The target is the PhnA protein from Myxococcia, or possibly one domain of it.

Target sequence: MAKGKDKHNAYQNALQLLGKDLARRAKSKCELSGTPGTLRIFDLEGFGTEPSLDHTLMVCPEVAAHLEHKGLKGAALHYLETAVWSELPVIRRAAVRILEAVDEPWAREAIDNAKMMDANTAEDDEVY

Starting nanobody, with residues numbered sequentially along the chain: EVQLVESGGGLVQAGGSLRLSCVASGITISDRTLAWYRQPPGNERDWVATIRGELLYYADSVKGRFTVSRDNAKNTLYLQMNSLEPEDTATYYCWDYANNIWGQGTLVTVSS

This is the structural model for those sequences.
């Protein structure tokens, strides 16, 4: 049986193998905020699930913190109200994760818009 | 350079109608995801309507009263607002998803 350290290293290697495809998809911009700059891979499922383009994305450090429910200051979160219109289900899912921690009327409306997009995209594209 | 310019705002009595225009430059608006948002005085920005290709989405508060459309020949997005209510008073903005660009807004005031 692999030790926990070895399992963590294998997980990190699997994430790195996705990196070329993720970078190509992200086009050098945070996939939630559109901010250019330093990006890292964020896995919405986390350790214990096989990494996949369907639940990983490239994000800037600030958005990565938002995905961990840190630094949730109202003015810094306005990118979320438009991110829910992304054609990519993984981006809409990531936006909803942050919005669920905001608890304001505009955030609830944004979540509903993501749900409407999910319904329409699922009919046209069975990518999950 | 991509720009969106809203116009058509003004003062209108409750029950009246108004059509807003959003003229785009630097992009062609056909088949794009575009939206209208509004910010009431002293309040946060609210979503109004989105057009994505041929799909139309409306906030519950405006369904049946507002219609979004585009005119590709004029490179213009429209918001037709009917049966206006004082609660519709806001600065209205158009937005382009692909470039994440906002217009400067046009003020609509609905009086009782």
């Amino acid at each position: 049986m692999a030790k926990g350290k070895d399992k963590h290293n294998a997980y990190q290697n699997a994430l790195q193998l996705l990196g070329k495809d993720l970078a190509r998809r992200a086009k050098s911009k945070c996939e939630l905020s559109g901010t250019p700059g330093t990006l890292r891979i964020f896995d919405l499922e986390g350790f214990g699930t096989e990494p996949s383009l369907d639940h990983t994305l490239m994000v800037c450090p600030e958005v990565a913190a938002h995905l961990e429910h840190k630094g949730l200051k109202g003015a810094a979160l306005h990118y979320l109200e438009t991110a829910v219109w992304s054609e990519l289900p993984v981006i809409r899912r990531a936006a909803v994760r942050i919005l669920e921690a905001v608890d304001e009327p505009w955030a609830r409306e944004a979540i509903d818009n993501a749900k409407m997009m999910d319904a329409n995209t699922a009919e046209d594209d069975e990518v999950y | 350079e991509v720009q969106l310019v809203e116009s058509g705002g003004g003062l209108v009595q409750a029950g009246g109608s108004l059509r807003l225009s959003c003229v785009a430059s630097g992009i062609t608006i056909s088949d794009r995801t575009l939206a209208w948002y509004r910010q009431p005085p002293g309040n946060e920005r609210d979503w109004v309507a989105t057009i994505r290709g041929e799909l139309l989405y409306y906030a519950d508060s405006v369904k049946g009263r507002f219609t979004v459309s585009r005119d590709n020949a004029k490179n213009t997005l429209y918001l037709q607002m009917n049966s206006l209510e004082p609660e519709d008073t806001a600065t209205y903005y158009c937005w382009d998803y692909a470039n994440n660009i906002w217009g400067q807004g046009t003020l609509v005031t609905v009086s009782s």

All structures and effects described here are computed predictions, and real binding may differ.

The first variant combines Thr33Arg in the binder's CDR1, Arg52Asn in CDR2 and Trp95Thr in CDR3. Thr33 grazes the target's Glu87, Arg52 forms a salt bridge with that glutamate and rests against Met117, and Trp95 packs against the target's Thr82 and Trp85. Together, the replacements decrease the binder's predicted affinity. No reliable binding pose emerges. Giving up both a charge pair and a large aromatic surface is plausibly costly, though the three effects cannot be separated.

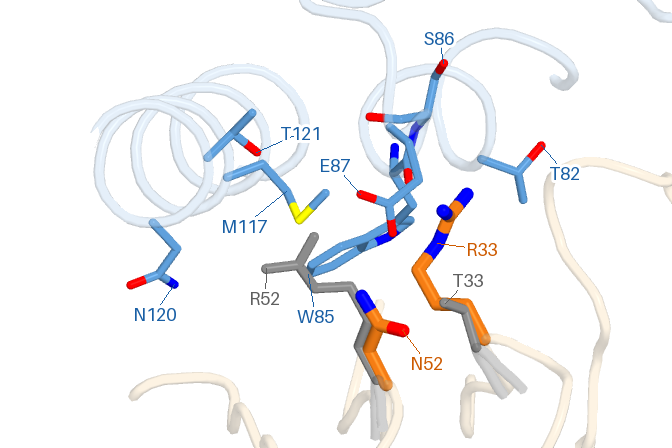
Arg52Asn and Thr33Arg, overlaid on the earlier pose near the target's Trp85, Glu87 and Met117, with old side chains in gray, new ones in orange and target residues in blue. Only one of the repeated predictions is pictured each time, with dashes for its possible hydrogen bonds; the text follows the consensus of the predictions, so the two can differ.

Leu55Lys changes a CDR2 residue that has no consistent contact with the target. The predicted effect is favorable for binding. The lysine lies against the target's Asn120 and forms a salt bridge with Asp124, so its long, positively charged side chain seems to reach an acidic partner that leucine cannot use. This variant becomes the baseline.

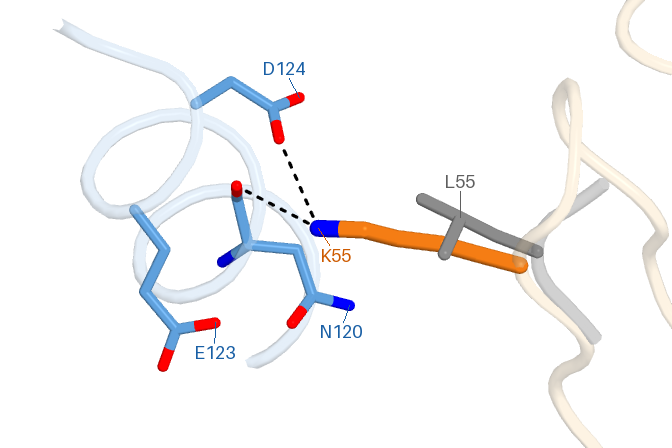
Leu55Lys beside the target's Asn120, Glu123 and Asp124.

Next door in CDR2, Leu56Thr replaces another leucine with no regular target contact. With this replacement, the binder is expected to bind less tightly. Threonine makes no steady contact either, so the interface offers no explanation, and Leu56 stays.

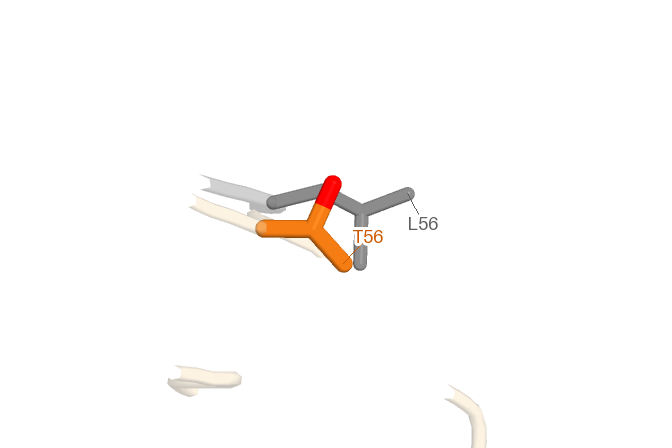
Leu56Thr, with no target residue near enough to draw.

Tyr57Gly removes a CDR2 side chain that packs against the target's Trp85 and Met116 and hydrogen bonds to Asn120. It is predicted to weaken binding sharply. The complex has no dependable pose, probably because glycine leaves that hydrophobic surface uncovered and also loosens the backbone.

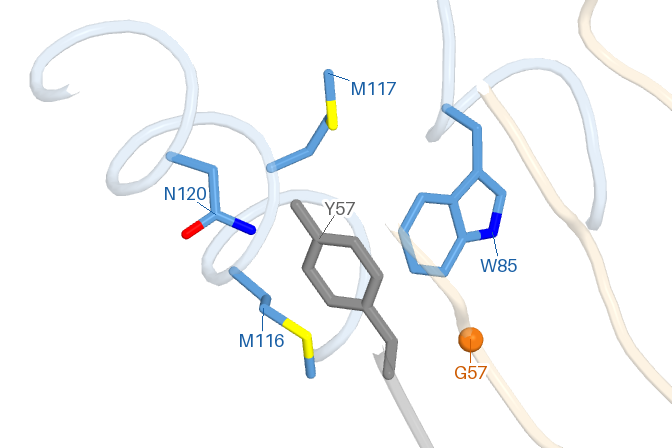
Tyr57Gly with the target's Trp85, Met116, Met117 and Asn120.

Trp95Phe puts a smaller ring where the binder's tryptophan meets the target's Thr82 and Trp85. Against the baseline, the computed outcome is a loss. Phenylalanine keeps the Thr82 contact but not the one with Trp85, and the binder's Tyr37 loses its hydrogen bond to Trp85 too. Elsewhere, the binder's Thr33 gains a hydrogen bond to Glu87 and its Tyr97 picks up Thr82, while its Asp46 comes close to the like-charged Glu81. The larger ring appears better able to span both target residues.

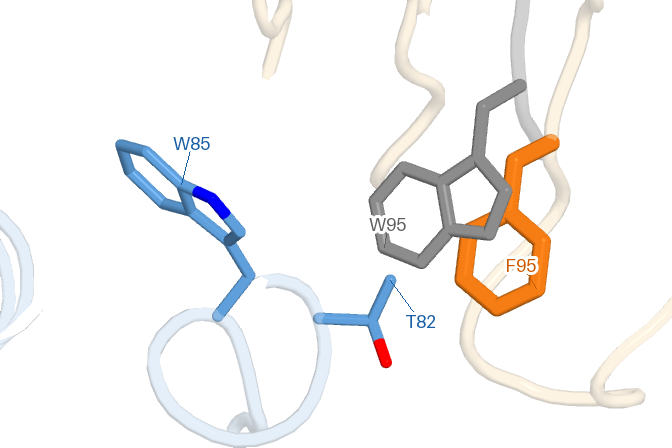
Trp95Phe next to the target's Thr82 and Trp85.

Arg52Lys keeps the positive charge on a binder residue that, in the current baseline, forms salt bridges with the target's Glu87 and Asp124 and lies against Met117. Versus the baseline, this variant is predicted to be much the weaker binder. It finds no convincing pose. Charge alone seems insufficient: arginine's broad, flat guanidinium group can engage two carboxylates more readily than lysine's single amino group.

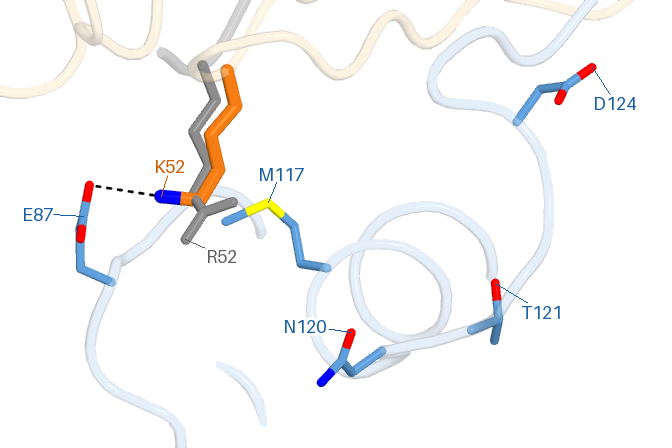
Arg52Lys among the target's Glu87, Met117 and Asp124.

Arg52Gln, Tyr57Phe and Tyr97Phe arrive together. Arg52 pairs with the target's Glu87 and Asp124, and Tyr57 contacts Trp85, Met116 and Asn120. Tyr97, in CDR3, packs against the target's Trp85 and Ser86 and hydrogen bonds to the serine. The combination greatly decreases the modelled affinity, and the binder's placement becomes uncertain. A charge and two hydroxyl groups disappear at once. Losing arginine is a reasonable suspect given the lysine result, but this variant does not isolate it.

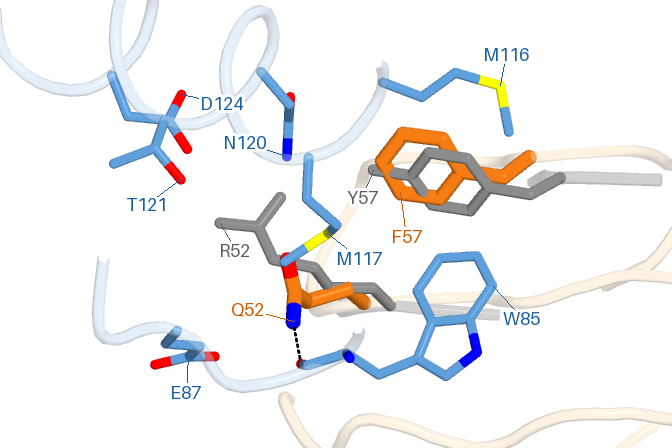
Arg52Gln and Tyr57Phe with the target's Trp85, Glu87, Met116, Asn120 and Asp124.

Asn100Tyr enlarges a CDR3 residue that only brushes the target's Ser33 and Thr82. The predicted effect is strongly unfavorable for binding. No trustworthy pose remains. The bulkier side chain may crowd this edge of the site, or the loop may rely on asparagine for its shape.

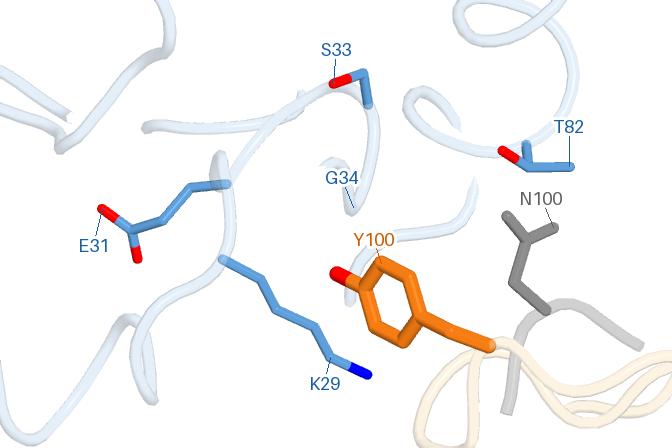
Asn100Tyr near the target's Lys29, Glu31, Ser33 and Thr82.

Tyr57Ile offers a branched hydrophobic side chain in place of the binder ring that contacts the target's Trp85, Met116 and Asn120. With it, the binder is expected to bind far less tightly. The model cannot place the binder with confidence, which suggests that hydrophobicity does not substitute for a flat aromatic face here.

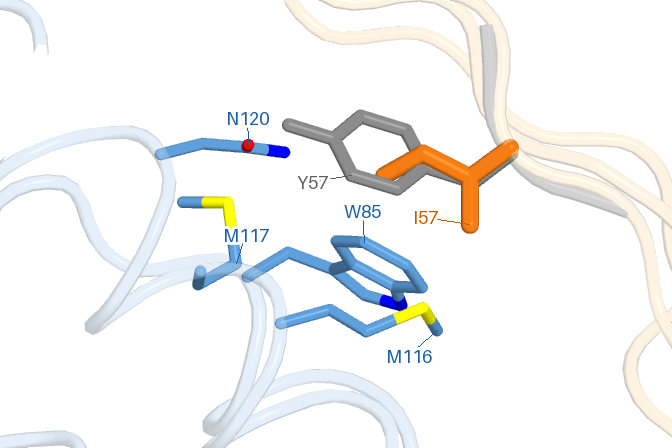
Tyr57Ile, overlaid on the earlier pose, with the target's Trp85, Met116 and Asn120.

Ala59Asn alters a small CDR2 residue in marginal contact with the target's Glu109. It is predicted to weaken binding substantially. There is no well-defined pose, and so light a contact does little to explain why. Space for anything larger than a methyl group may be limited.

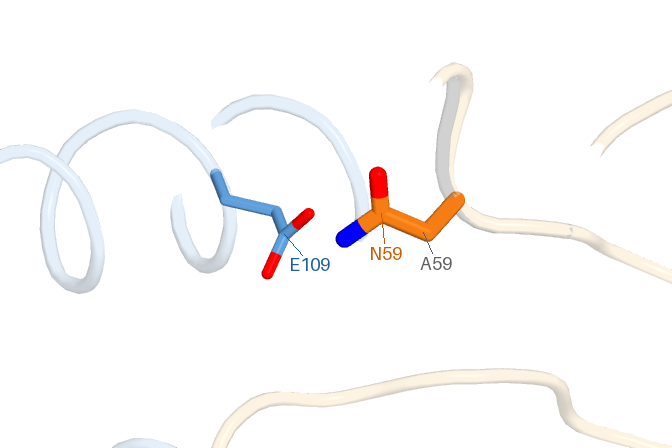
Ala59Asn, overlaid on the earlier pose, beside the target's Glu109.

Asn100Leu returns to the binder asparagine that skims the target's Ser33 and Thr82, this time with a nonpolar side chain of similar size. Relative to the baseline, the computed outcome is a large loss. As with tyrosine, the pose is unresolved. Bulk alone now looks a weaker explanation, and asparagine's polarity or backbone preferences may be what matters.

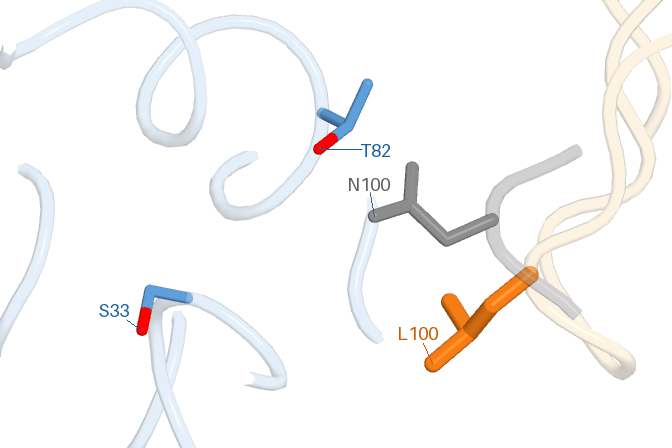
Asn100Leu beside the target's Ser33 and Thr82.

Arg32Asp reverses the charge of a CDR1 residue that makes no lasting contact with the target. Versus the baseline, this variant is predicted to be the stronger binder. Aspartate forms no steady contact either, so any benefit is presumably indirect, perhaps through loop shape or charge balance. It joins Lys55 in the new baseline.

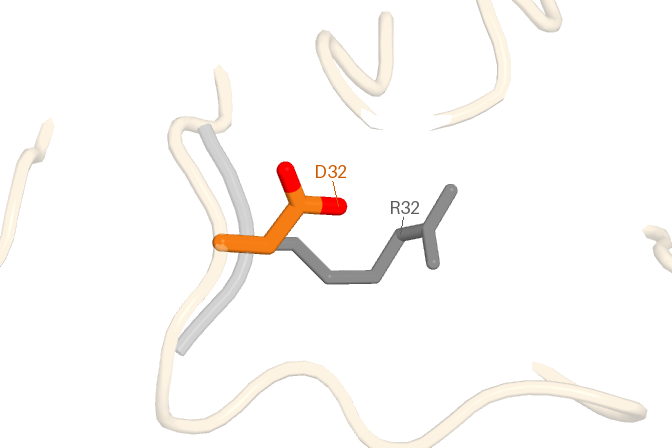
Arg32Asp, with no target residue within drawing range.

Arg52Thr shortens the binder side chain that pairs with the target's Glu87 and Asp124 and packs against Glu87 and Met117. The replacement markedly decreases predicted affinity. Threonine just grazes the target's Met117 and Asn120, and both salt bridges are gone. It is apparently too short to fill the space, and it has no charge to offer.

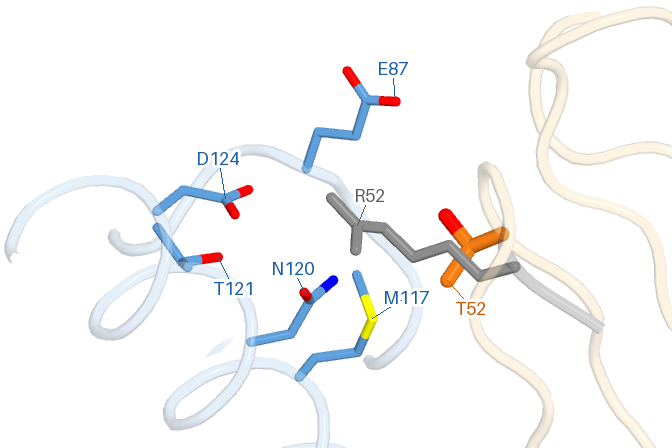
Arg52Thr with the target's Glu87, Met117, Asn120 and Asp124.

Another variant combines Thr33Val, Thr50Lys and Tyr97Ile. The binder's Thr33 lightly touches the target's Trp85 and Glu87, and Thr50, in CDR2, packs against Trp85. Tyr97 now lies along the target's Trp85, Ser86 and Glu87, hydrogen bonding to the serine and to the glutamate's backbone. The modelled effect is very unfavorable for binding. No stable placement is found. Crowding a lysine against Trp85 or losing the tyrosine's contacts could each hurt, and no single replacement can be blamed.

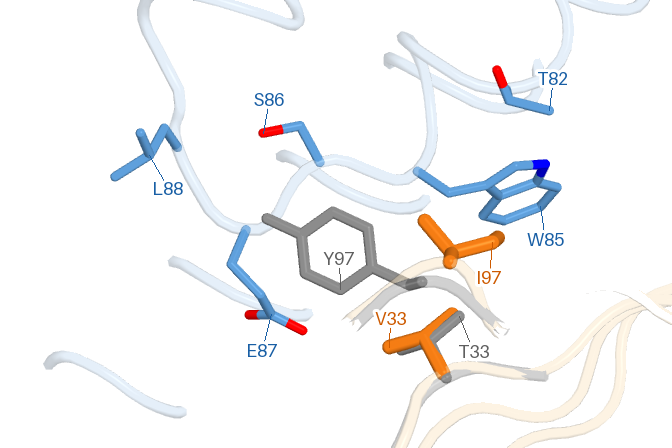
Tyr97Ile and Thr33Val, overlaid on the earlier pose, near the target's Trp85, Ser86 and Glu87.

Tyr57Leu tries a differently branched side chain at the binder position facing the target's Trp85, Met116 and Asn120. With leucine, the binder is expected to bind much less tightly. It too lacks a credible pose. Since isoleucine and leucine fare alike, the likely problem is the missing ring, wherever the branch sits.

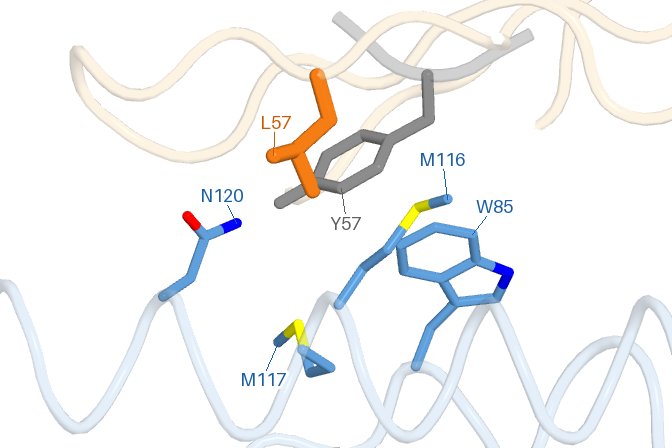
Tyr57Leu with the target's Trp85, Met116 and Asn120.

Tyr57Phe appears again, now with Ala98Lys and Asn99Asp. Tyr57 packs against the target's Trp85 and Met116 and hydrogen bonds to Asn120, while the two CDR3 residues have no consistent target contacts. The set is predicted to strengthen binding. Phenylalanine packs against all three target residues, and the binder's Arg52 gains a hydrogen bond to Asn120 as the tyrosine's is lost. Lys98 and Asp99 make no steady contacts. The hydroxyl at position 57 therefore looks dispensable in this setting, although the gain cannot be assigned to any one replacement. All three enter the baseline.

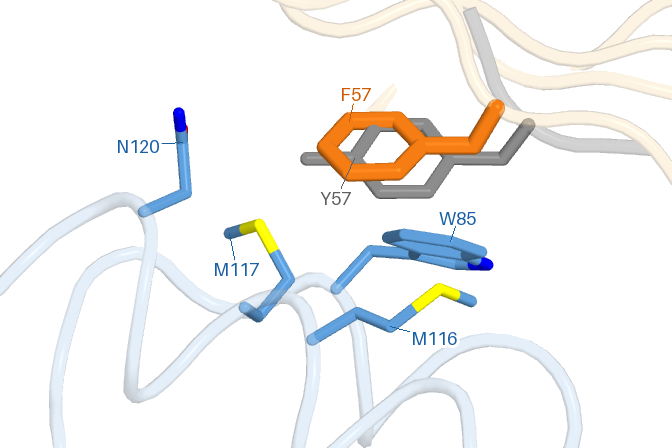
Tyr57Phe against the target's Trp85, Met116 and Asn120.

Arg52Pro replaces the binder arginine that now contacts the target's Glu87, Asp124, Met117 and Asn120. Measured against the baseline, the predicted outcome is a loss. Proline keeps the packing on Met117, but the salt bridges and hydrogen bond vanish, which probably accounts for the drop. The contacts do not make clear why it costs less than lysine or threonine did on earlier baselines. Arg52 stays.

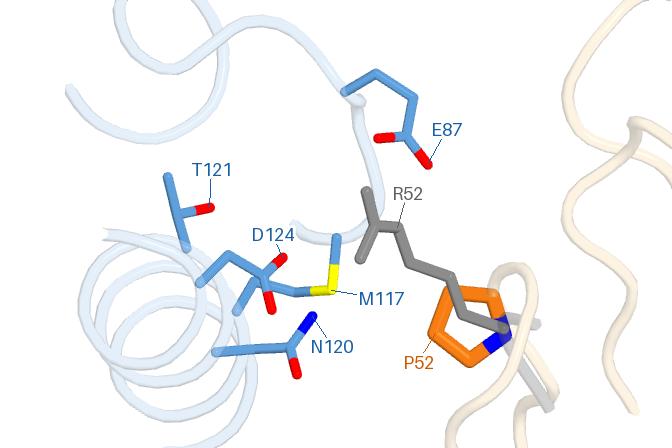
Arg52Pro with the target's Glu87, Met117, Asn120 and Asp124.

The best design overall carries Arg32Asp, Leu55Lys, Tyr57Phe, Ala98Lys and Asn99Asp. It is predicted to bind far better than the starting nanobody, with a confidently modelled interface.

Final sequence: EVQLVESGGGLVQAGGSLRLSCVASGITISDDTLAWYRQPPGNERDWVATIRGEKLFYADSVKGRFTVSRDNAKNTLYLQMNSLEPEDTATYYCWDYKDNIWGQGTLVTVSS

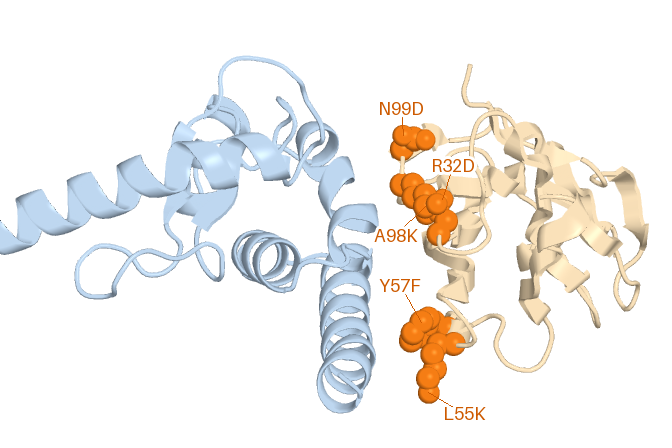
The final complex, with the target in pale blue, the binder in pale orange and side chains that differ from the start as orange spheres.

The predictions favor a binder that surrounds the target's Trp85 with aromatic side chains. On the binder, that means tryptophan at 95, which also reaches Thr82, and a ring at 57, either phenylalanine or tyrosine, which also covers Met116. Tyr97 extends the contact to the target's Ser86 and Glu87, and Thr50 sits against Trp85, though neither is varied alone. The unchanged framework contributes as well: Tyr37 hydrogen bonds to the target's Trp85 and Glu81 backbone, Arg45 pairs with Glu81, Trp47 packs against Trp85, Glu109 and Asn113, and Trp102 rests on Thr82.

For the target's acidic Glu87 and Asp124, the predictions favor arginine at binder position 52, ahead of every alternative tried. Lysine suits position 55, where it packs against the target's Asn120, although its salt bridge to Asp124 does not persist in the final model. Asp32 is favored without a direct contact, while Lys98 and Asp99 are supported only alongside Phe57.

The replacements to avoid, by these predictions, are glycine or aliphatic side chains at 57, a smaller ring at 95, and lysine or shorter residues at 52. The binder's Leu56, Ala59 and Asn100 are also best kept: they touch the target little or not at all, yet each replacement tried there lowers predicted binding.